Antibody mutations at the surface of PaREP2b

The binder, an antibody Fv, covers a patch of helices and loops on PaREP2b from Pyrobaculum, where hydrophobic side chains lie among charged ones. All structures and binding changes here are computed predictions, not laboratory measurements.

Target: MSVIDPRDKHRFGEDATSLIYSHASATAKKHGVELVVESDYLRINGFEARRRDGVIEVDGITAEIDDEQWEAFITLALNHFVNTQQPPRGEALRQILFAIGATPRE

Starting binder: VH: QVQLVQSGAEVKKPGASVKVSCKASGYTFTNAIIHWVRQAPGQGLEWMGYITPLIGLPKYNEKFKGKATMTSDTSASTAYMELSSLRSDDTAVYYCARQPQGETAFDYWGQGTTVTVSS VL: DIVMTQSPSTLSASVGDRVTITCKASQSIDSYLAWYQQKPGKAPKLLISDASTLQSGVPSRFSGSGSGTEFTLTISSLQPDDFATYFCQQTYRTTRTFGQGTKLEIK

Predicted complex (target, then binder):
Amino acid sequence: MSVIDPRDKHRFGEDATSLIYSHASATAKKHGVELVVESDYLRINGFEARRRDGVIEVDGITAEIDDEQWEAFITLALNHFVNTQQPPRGEALRQILFAIGATPRE
Amino acid sequence: QVQLVQSGAEVKKPGASVKVSCKASGYTFTNAIIHWVRQAPGQGLEWMGYITPLIGLPKYNEKFKGKATMTSDTSASTAYMELSSLRSDDTAVYYCARQPQGETAFDYWGQGTTVTVSS
Amino acid sequence: DIVMTQSPSTLSASVGDRVTITCKASQSIDSYLAWYQQKPGKAPKLLISDASTLQSGVPSRFSGSGSGTEFTLTISSLQPDDFATYFCQQTYRTTRTFGQGTKLEIK
């Protein structure tokens, strides 16, 4: 089950973000997962993503990222967590970075 | 095989708008980013921006913000670029090109769409 | 923006010649450099990505080298099909930029 289908949403707005946060929070509670979501930081247990000076840092990957891309990243990462109960790692992470248009450097 | 087919040539007056289409086939449309590149007569190549078809997120070269609008229709496997408030110096060939996942260069290009803006 | 400067702007050569086209970046772009070939009235064609990776279907007489700020495209033995304009492109930044082009003409 997906709360937000990226193919059905062409734009990330406050309503979509609030909905995914609500579902991610509930999923985290149900599965005993520590979830932290802040304006420049995301953590799902041991998975961390941070935005600093227009650059995302996650799992040893860096990429240029603007405000819109960061919001899209958070939305897609939380959606992945809701659907799989796991943070996006490896190929899933690379697919999310690609989907938001980020050019990652490793 | 992978193919990008663009809409036909356009002749416009200053102040008009034009919308160029880029229909993709031979791959899963949402697995690649679609970029737009212009080439003025006798000139080089200039990157304009892209659209990410999976989530519909555009990114513009600052030079073209307010001039270009990039969108996509996943059900039609088609990317669009609209140019507004056309001027004579918008006369150029406009290309779409794809960036596949895991790559940074543009491996396939549309045939180009000539837009001519004249009084 | 990262400025890409190609040299020479025009190169005259004969079939069978070895030619080298250079591309300089205004800052380090590591190996994020592509080369394209464009013939009159046609779209560009990707020849080389990541400075040295030859694309499928591109003849082995084409090669690319370099990293950092200086890159070269080499054609080891020119064929008639190779007379075209060549562009380098940095793919290091989201805002892509191209070199101004090198026109390779028959002598």

Binder residues carry H: for the heavy chain or L: for the light, and target residues have no prefix. Numbering is sequential along each chain. Each round mutates the parent sequence, the best design so far.

1. Does H:T52H + H:L54I + H:Q101W + L:R93Y make a weaker binder? H:Thr52 and H:Leu54 touch Ala99, H:Gln101 contacts Glu91 and Phe98, and L:Arg93 forms a salt bridge with Glu64. Yes, it is predicted to be far weaker and is dropped. No reliable pose emerges. Bulky rings may disrupt polar contacts, but no single mutation can be blamed.

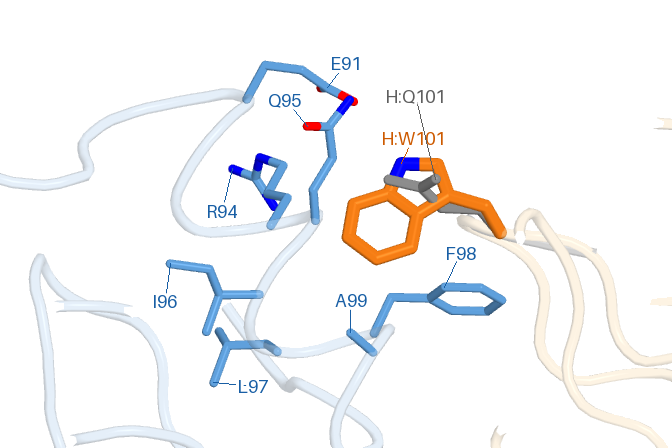
H:Q101W is overlaid on the parent pose near Glu91 and Phe98, with the old side chain gray, the new orange and the target blue. Throughout, dashed lines are the polar contacts of just the one model drawn; the description keeps to bonds found in a majority of the models.

2. Does H:L54Q, replacing a leucine that rests on Ala99, bind more tightly than the parent sequence? Yes, predicted binding is tighter, and the mutation is kept. Glutamine still meets Ala99, while H:Ile55 gains contact with Pro6. A neutral polar group may suit this spot better than leucine.

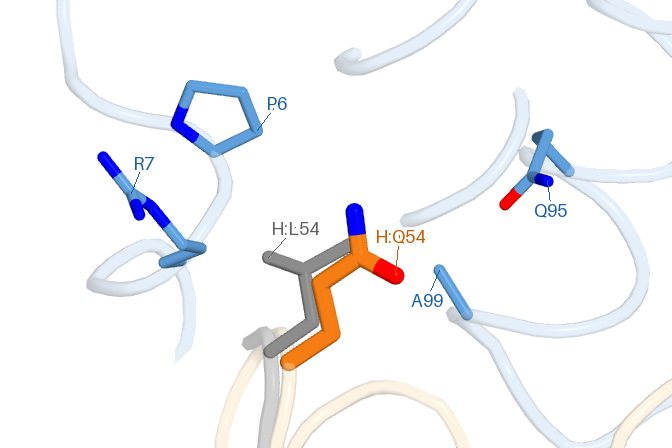
H:L54Q is shown with Pro6, Arg7, Gln95 and Ala99.

3. Does L:D30S, at a CDR-L1 position without steady target contact, hold on more tightly? Seemingly not; the modelled grip stays similar, and the parent stands. Serine makes no lasting contact either, which probably explains the result.

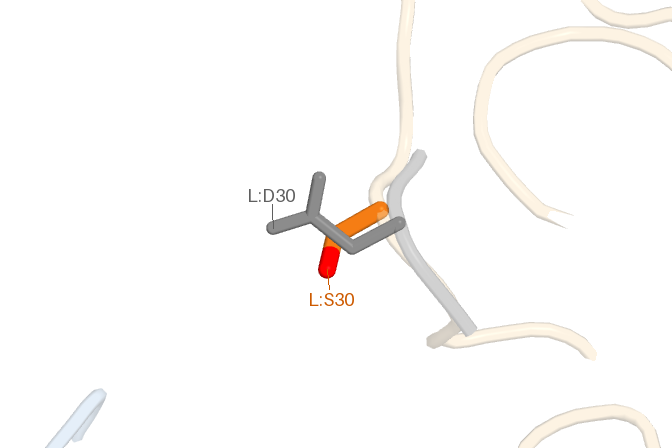
L:D30S is shown with no target residue close enough to draw.

4. Does H:G56I + H:L57E + H:P100K + L:Y92F leave binding unchanged? H:Gly56 grazes Arg7, H:Leu57 lies against Glu68, Gln69 and Ile100, H:Pro100 brushes Phe98, and L:Tyr92 holds Arg105. No, predicted binding falls sharply, and the set is discarded. The pose is uncertain. Glutamate beside Glu68 could be repelled, though its effect is not isolated.

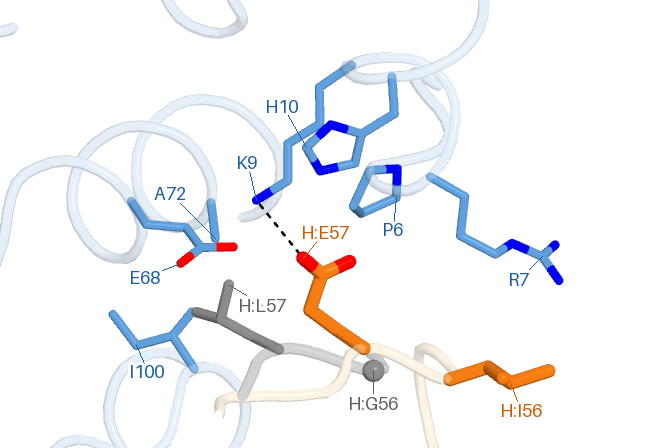
H:L57E + H:G56I is shown with Arg7, Glu68, Ala72 and Ile100.

5. Where does H:Q54E, altering the glutamine against Ala99, land relative to the parent sequence? Far below it in predicted binding, so glutamine stays. Glutamate only skims Arg7 and Ala99. The two side chains are similar in shape, so charge is the likely cause, although the contacts do not explain so large a drop.

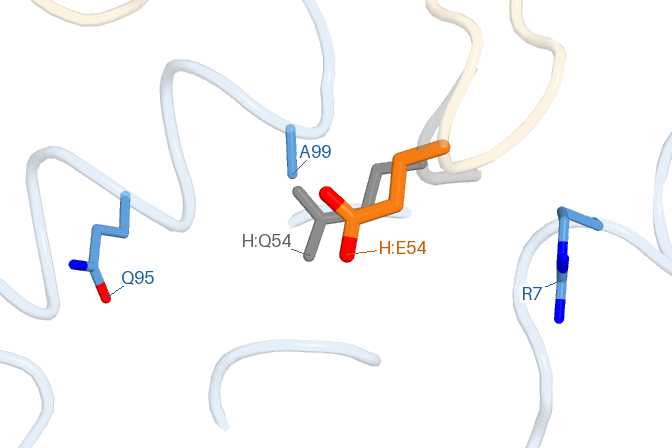
H:Q54E is shown with Arg7, Gln95 and Ala99.

6. How does H:A32W, enlarging a CDR-H1 residue that grazes Phe98, affect complex formation? It is predicted to be disfavored, and alanine stays. Tryptophan also just brushes Phe98, while H:Gln101 gains contacts with Glu91 and Gln95. These changes leave the decline unexplained.

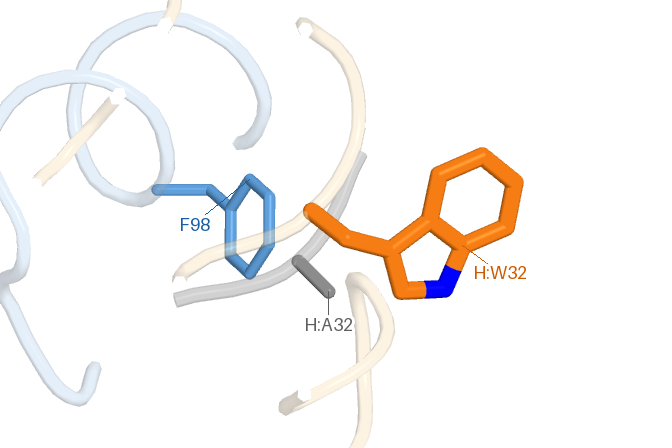
H:A32W is shown beside Phe98.

7. Might H:I55P + H:P58Q weaken the binder? In CDR-H2, H:Ile55 touches Pro6, Arg7, Leu76, Ala99 and Ile100, while H:Pro58 scarcely reaches Glu68. Yes, it is predicted to be weaker, and the parent stands. H:Pro55 retains only Ala99, H:Gln58 makes no steady contact, and L:Thr94 loses a hydrogen bond to Glu64. Lost contacts may outweigh the new ones that H:Tyr50 and H:Thr52 make with Ile100.

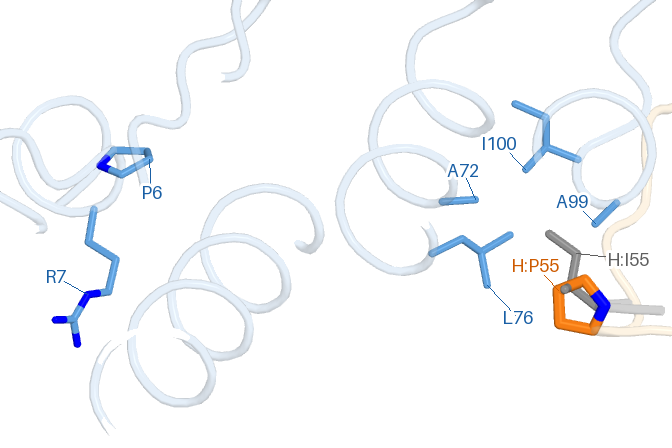
H:I55P is shown with Pro6, Arg7, Leu76, Ala99 and Ile100.

8. Does H:I55P + H:T104S, replacing that same isoleucine and a threonine resting on Thr103, bind more tightly? No, computed binding is essentially unchanged, and neither mutation is kept. Proline again touches only Ala99 and serine loses Thr103, but H:Pro53 reaches Phe98 and H:Lys59 pairs with Glu68. Such gains may compensate, so proline alone need not explain the previous decline.

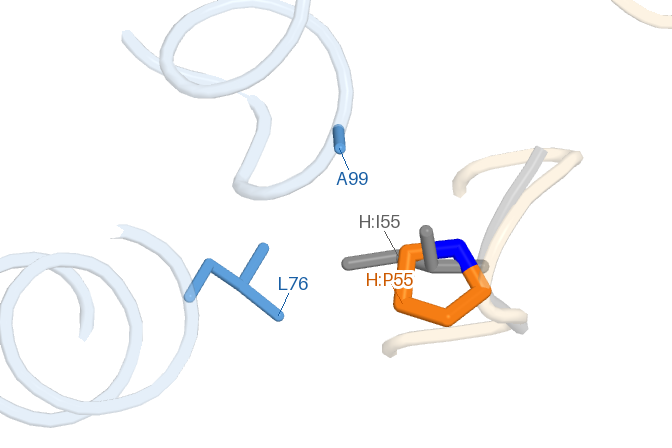
H:I55P is shown near Leu76 and Ala99, with the parent overlaid on the new pose.

9. Does H:I55V + L:Y92P + L:T94Q + L:R96T hold the target more firmly? H:Ile55 makes the same broad contacts, L:Tyr92 holds Arg105, L:Thr94 hydrogen-bonds to Glu64, and L:Arg96 grazes Thr103. Seemingly yes, by prediction, and all four are carried forward. L:Gln94 bonds to Gln69 and the Glu64 backbone, H:Val55 keeps Ala99 and Ile100, L:Pro92 preserves a backbone bond to Arg105, and L:Thr96 has no steady contact. Glutamine's longer reach may help, but the credit belongs to the set.

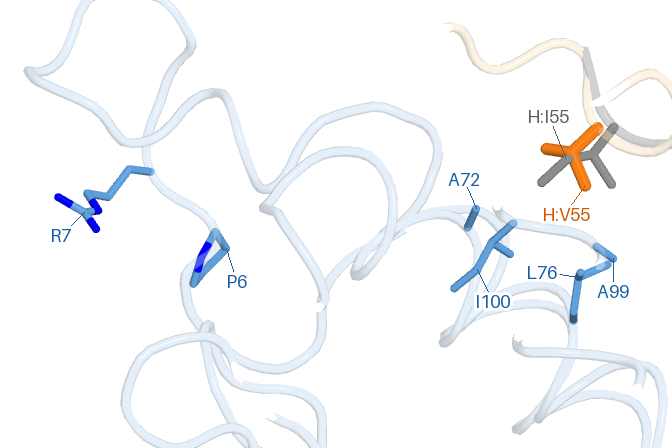
H:I55V is shown with Pro6, Leu76, Ala99 and Ile100.

10. Does H:Y50F + H:T52N + H:L57D + L:Y32L leave binding unchanged? H:Tyr50 hydrogen-bonds to Gln69 and the Gly101 backbone, H:Thr52 skims Ala99 through Gly101, H:Leu57 meets Glu68 and Gln69, and L:Tyr32 leans on Arg105. No, modelled binding drops steeply, and the parent stands. No dependable pose is found. Removing the H:Tyr50 hydroxyl and placing an acid near Glu68 are both plausible costs.

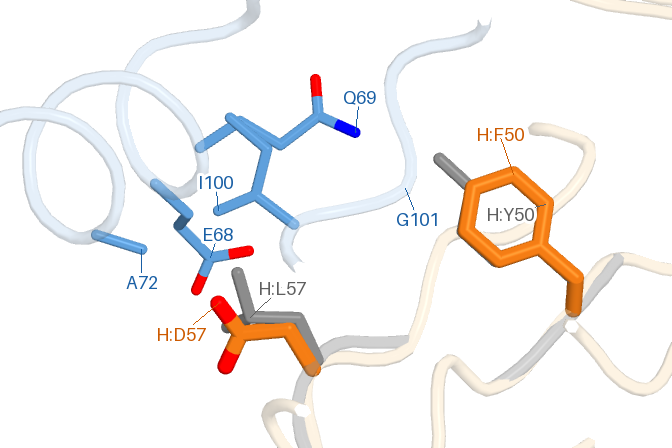
H:L57D + H:Y50F is overlaid on the parent pose near Glu68, Gln69 and Gly101.

11. Where does H:G102R + L:P92Y land relative to the parent sequence? H:Gly102 has no steady partner, and L:Pro92 bonds to Arg105 through its backbone. The variant lands above the parent in predicted binding, and both mutations are kept. H:Arg102 forms a salt bridge with Glu91, and the restored tyrosine adds packing against Arg105. Either or both could account for the gain.

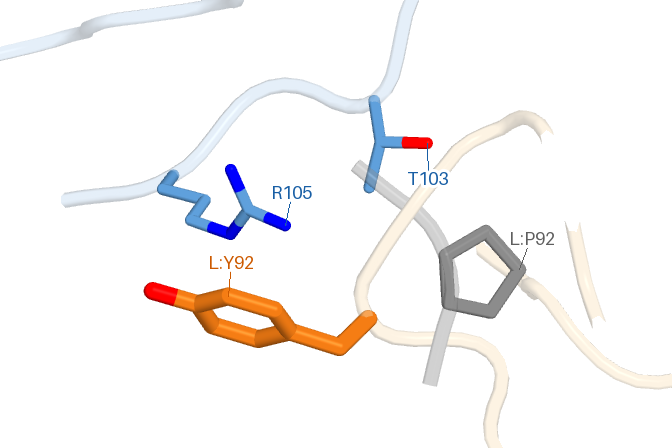
L:P92Y is shown with Thr103 and Arg105.

12. What does L:Y32F + L:Y92T, replacing two tyrosines that lie against Arg105, do to complex formation? It is predicted to be disfavored, so both tyrosines stay. Phenylalanine still meets Arg105, but threonine loses the backbone bond and only brushes Thr103 and Arg105. That loss may matter, though neither mutation is tested alone.

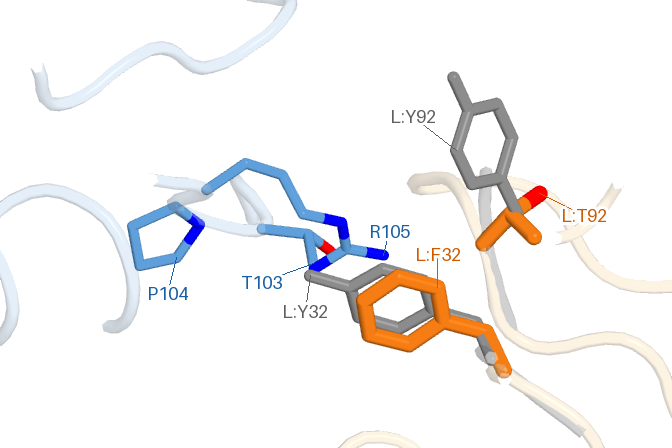
L:Y32F + L:Y92T is shown with Thr103, Pro104 and Arg105.

13. Is H:L57D + H:R102K + H:E103R + L:R93K a weaker binder? H:Leu57 touches Glu68 and Gln69, H:Arg102 pairs with Glu91, H:Glu103 grazes Phe98, and L:Arg93 pairs with Glu64. Yes, it is predicted to be far weaker and is discarded. It cannot be placed with confidence. An acid at H:57 again accompanies a large loss, suggesting repulsion by Glu68, but always alongside other mutations.

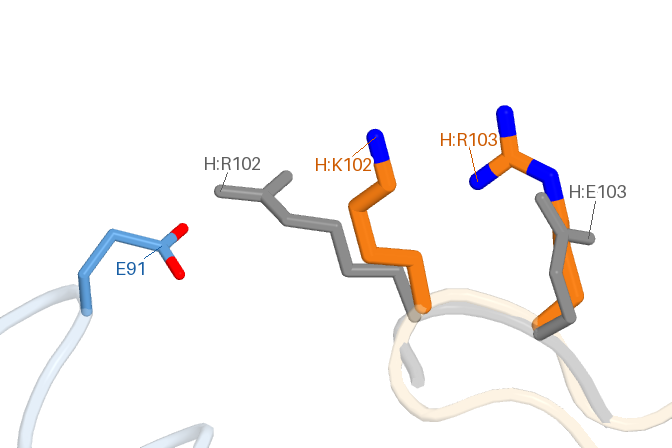
H:R102K + H:E103R is overlaid on the parent pose near Glu91.

14. Does H:I33W, replacing a CDR-H1 isoleucine that rests on Phe98, bind more tightly? Yes, predicted binding is tighter, and the mutation is kept. Tryptophan covers Phe98, Gly101 and Ala102 and hydrogen-bonds to the Phe98 backbone, while H:Thr52 and H:Gln101 gain bonds to Ala99 and Gln95, respectively. The small target residues probably leave room for a broad ring whose NH can reach the backbone.

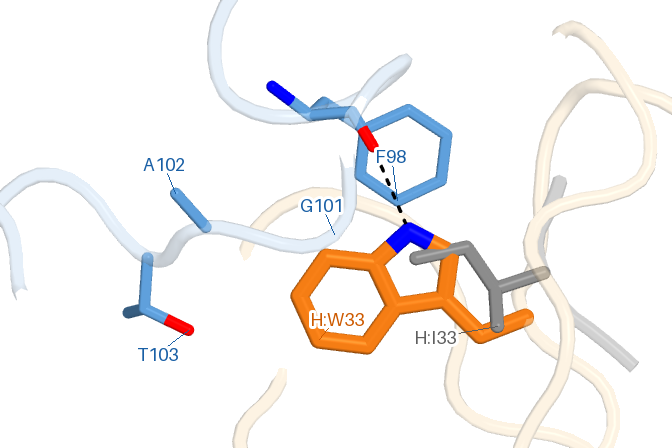
H:I33W is shown with Phe98, Gly101, Ala102 and Thr103.

15. Does L:Y92S, replacing a tyrosine that now holds Arg105 only through its backbone, grip more tightly? Seemingly not; the modelled grip stays similar, and tyrosine remains. Serine keeps the backbone bond, although L:Arg93 loses its salt bridge to Glu64. The ring appears dispensable in this parent.

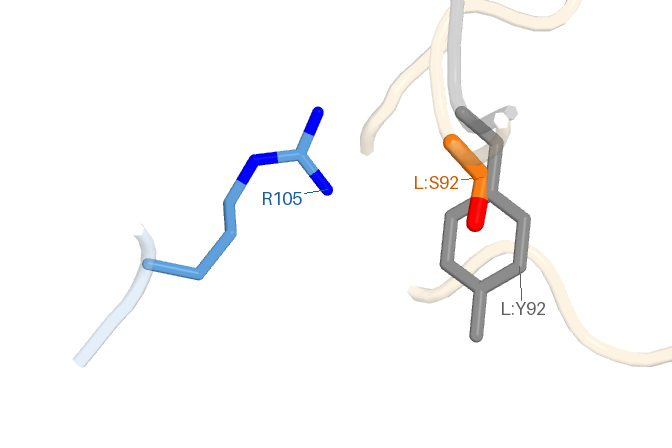
L:Y92S is shown beside Arg105.

The best design comes from round 14 and is predicted to bind far better than the start, with a confidently modelled interface. It carries H:I33W + H:L54Q + H:I55V + H:G102R + L:T94Q + L:R96T.

Final binder: VH: QVQLVQSGAEVKKPGASVKVSCKASGYTFTNAWIHWVRQAPGQGLEWMGYITPQVGLPKYNEKFKGKATMTSDTSASTAYMELSSLRSDDTAVYYCARQPQRETAFDYWGQGTTVTVSS VL: DIVMTQSPSTLSASVGDRVTITCKASQSIDSYLAWYQQKPGKAPKLLISDASTLQSGVPSRFSGSGSGTEFTLTISSLQPDDFATYFCQQTYRQTTTFGQGTKLEIK

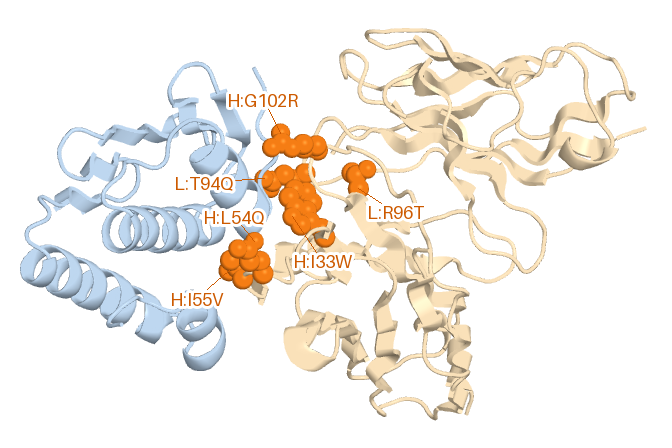
The final complex shows the target in pale blue, the binder in pale orange and the side chains that differ from the start as orange spheres.

The predictions favor a binder that covers Phe98 through Ala102 and hydrogen-bonds to the backbone there, using tryptophan at H:33, tyrosine at H:50 and threonine at H:52. Alongside these, they favor neutral glutamine at H:54 and retain hydrophobic side chains at H:55 and H:57. Only H:Trp33 and H:Gln54 show gains as single mutations.

Around that center, the favored design sets H:Lys59, H:Arg102 and L:Arg93 against Asp66, Glu91 and Glu64, respectively, and uses the amide of L:Gln94 for further hydrogen bonds. Arg105 is held by the ring of L:Tyr32 and the CDR-L3 backbone, so the side chain at L:92 can apparently vary if its backbone bond survives.

The predictions argue against glutamate at H:54 and tryptophan at H:32. Less certainly, because these come only in combinations, they also discourage acids at H:57, losing the hydroxyl at H:50 and replacing H:Thr52.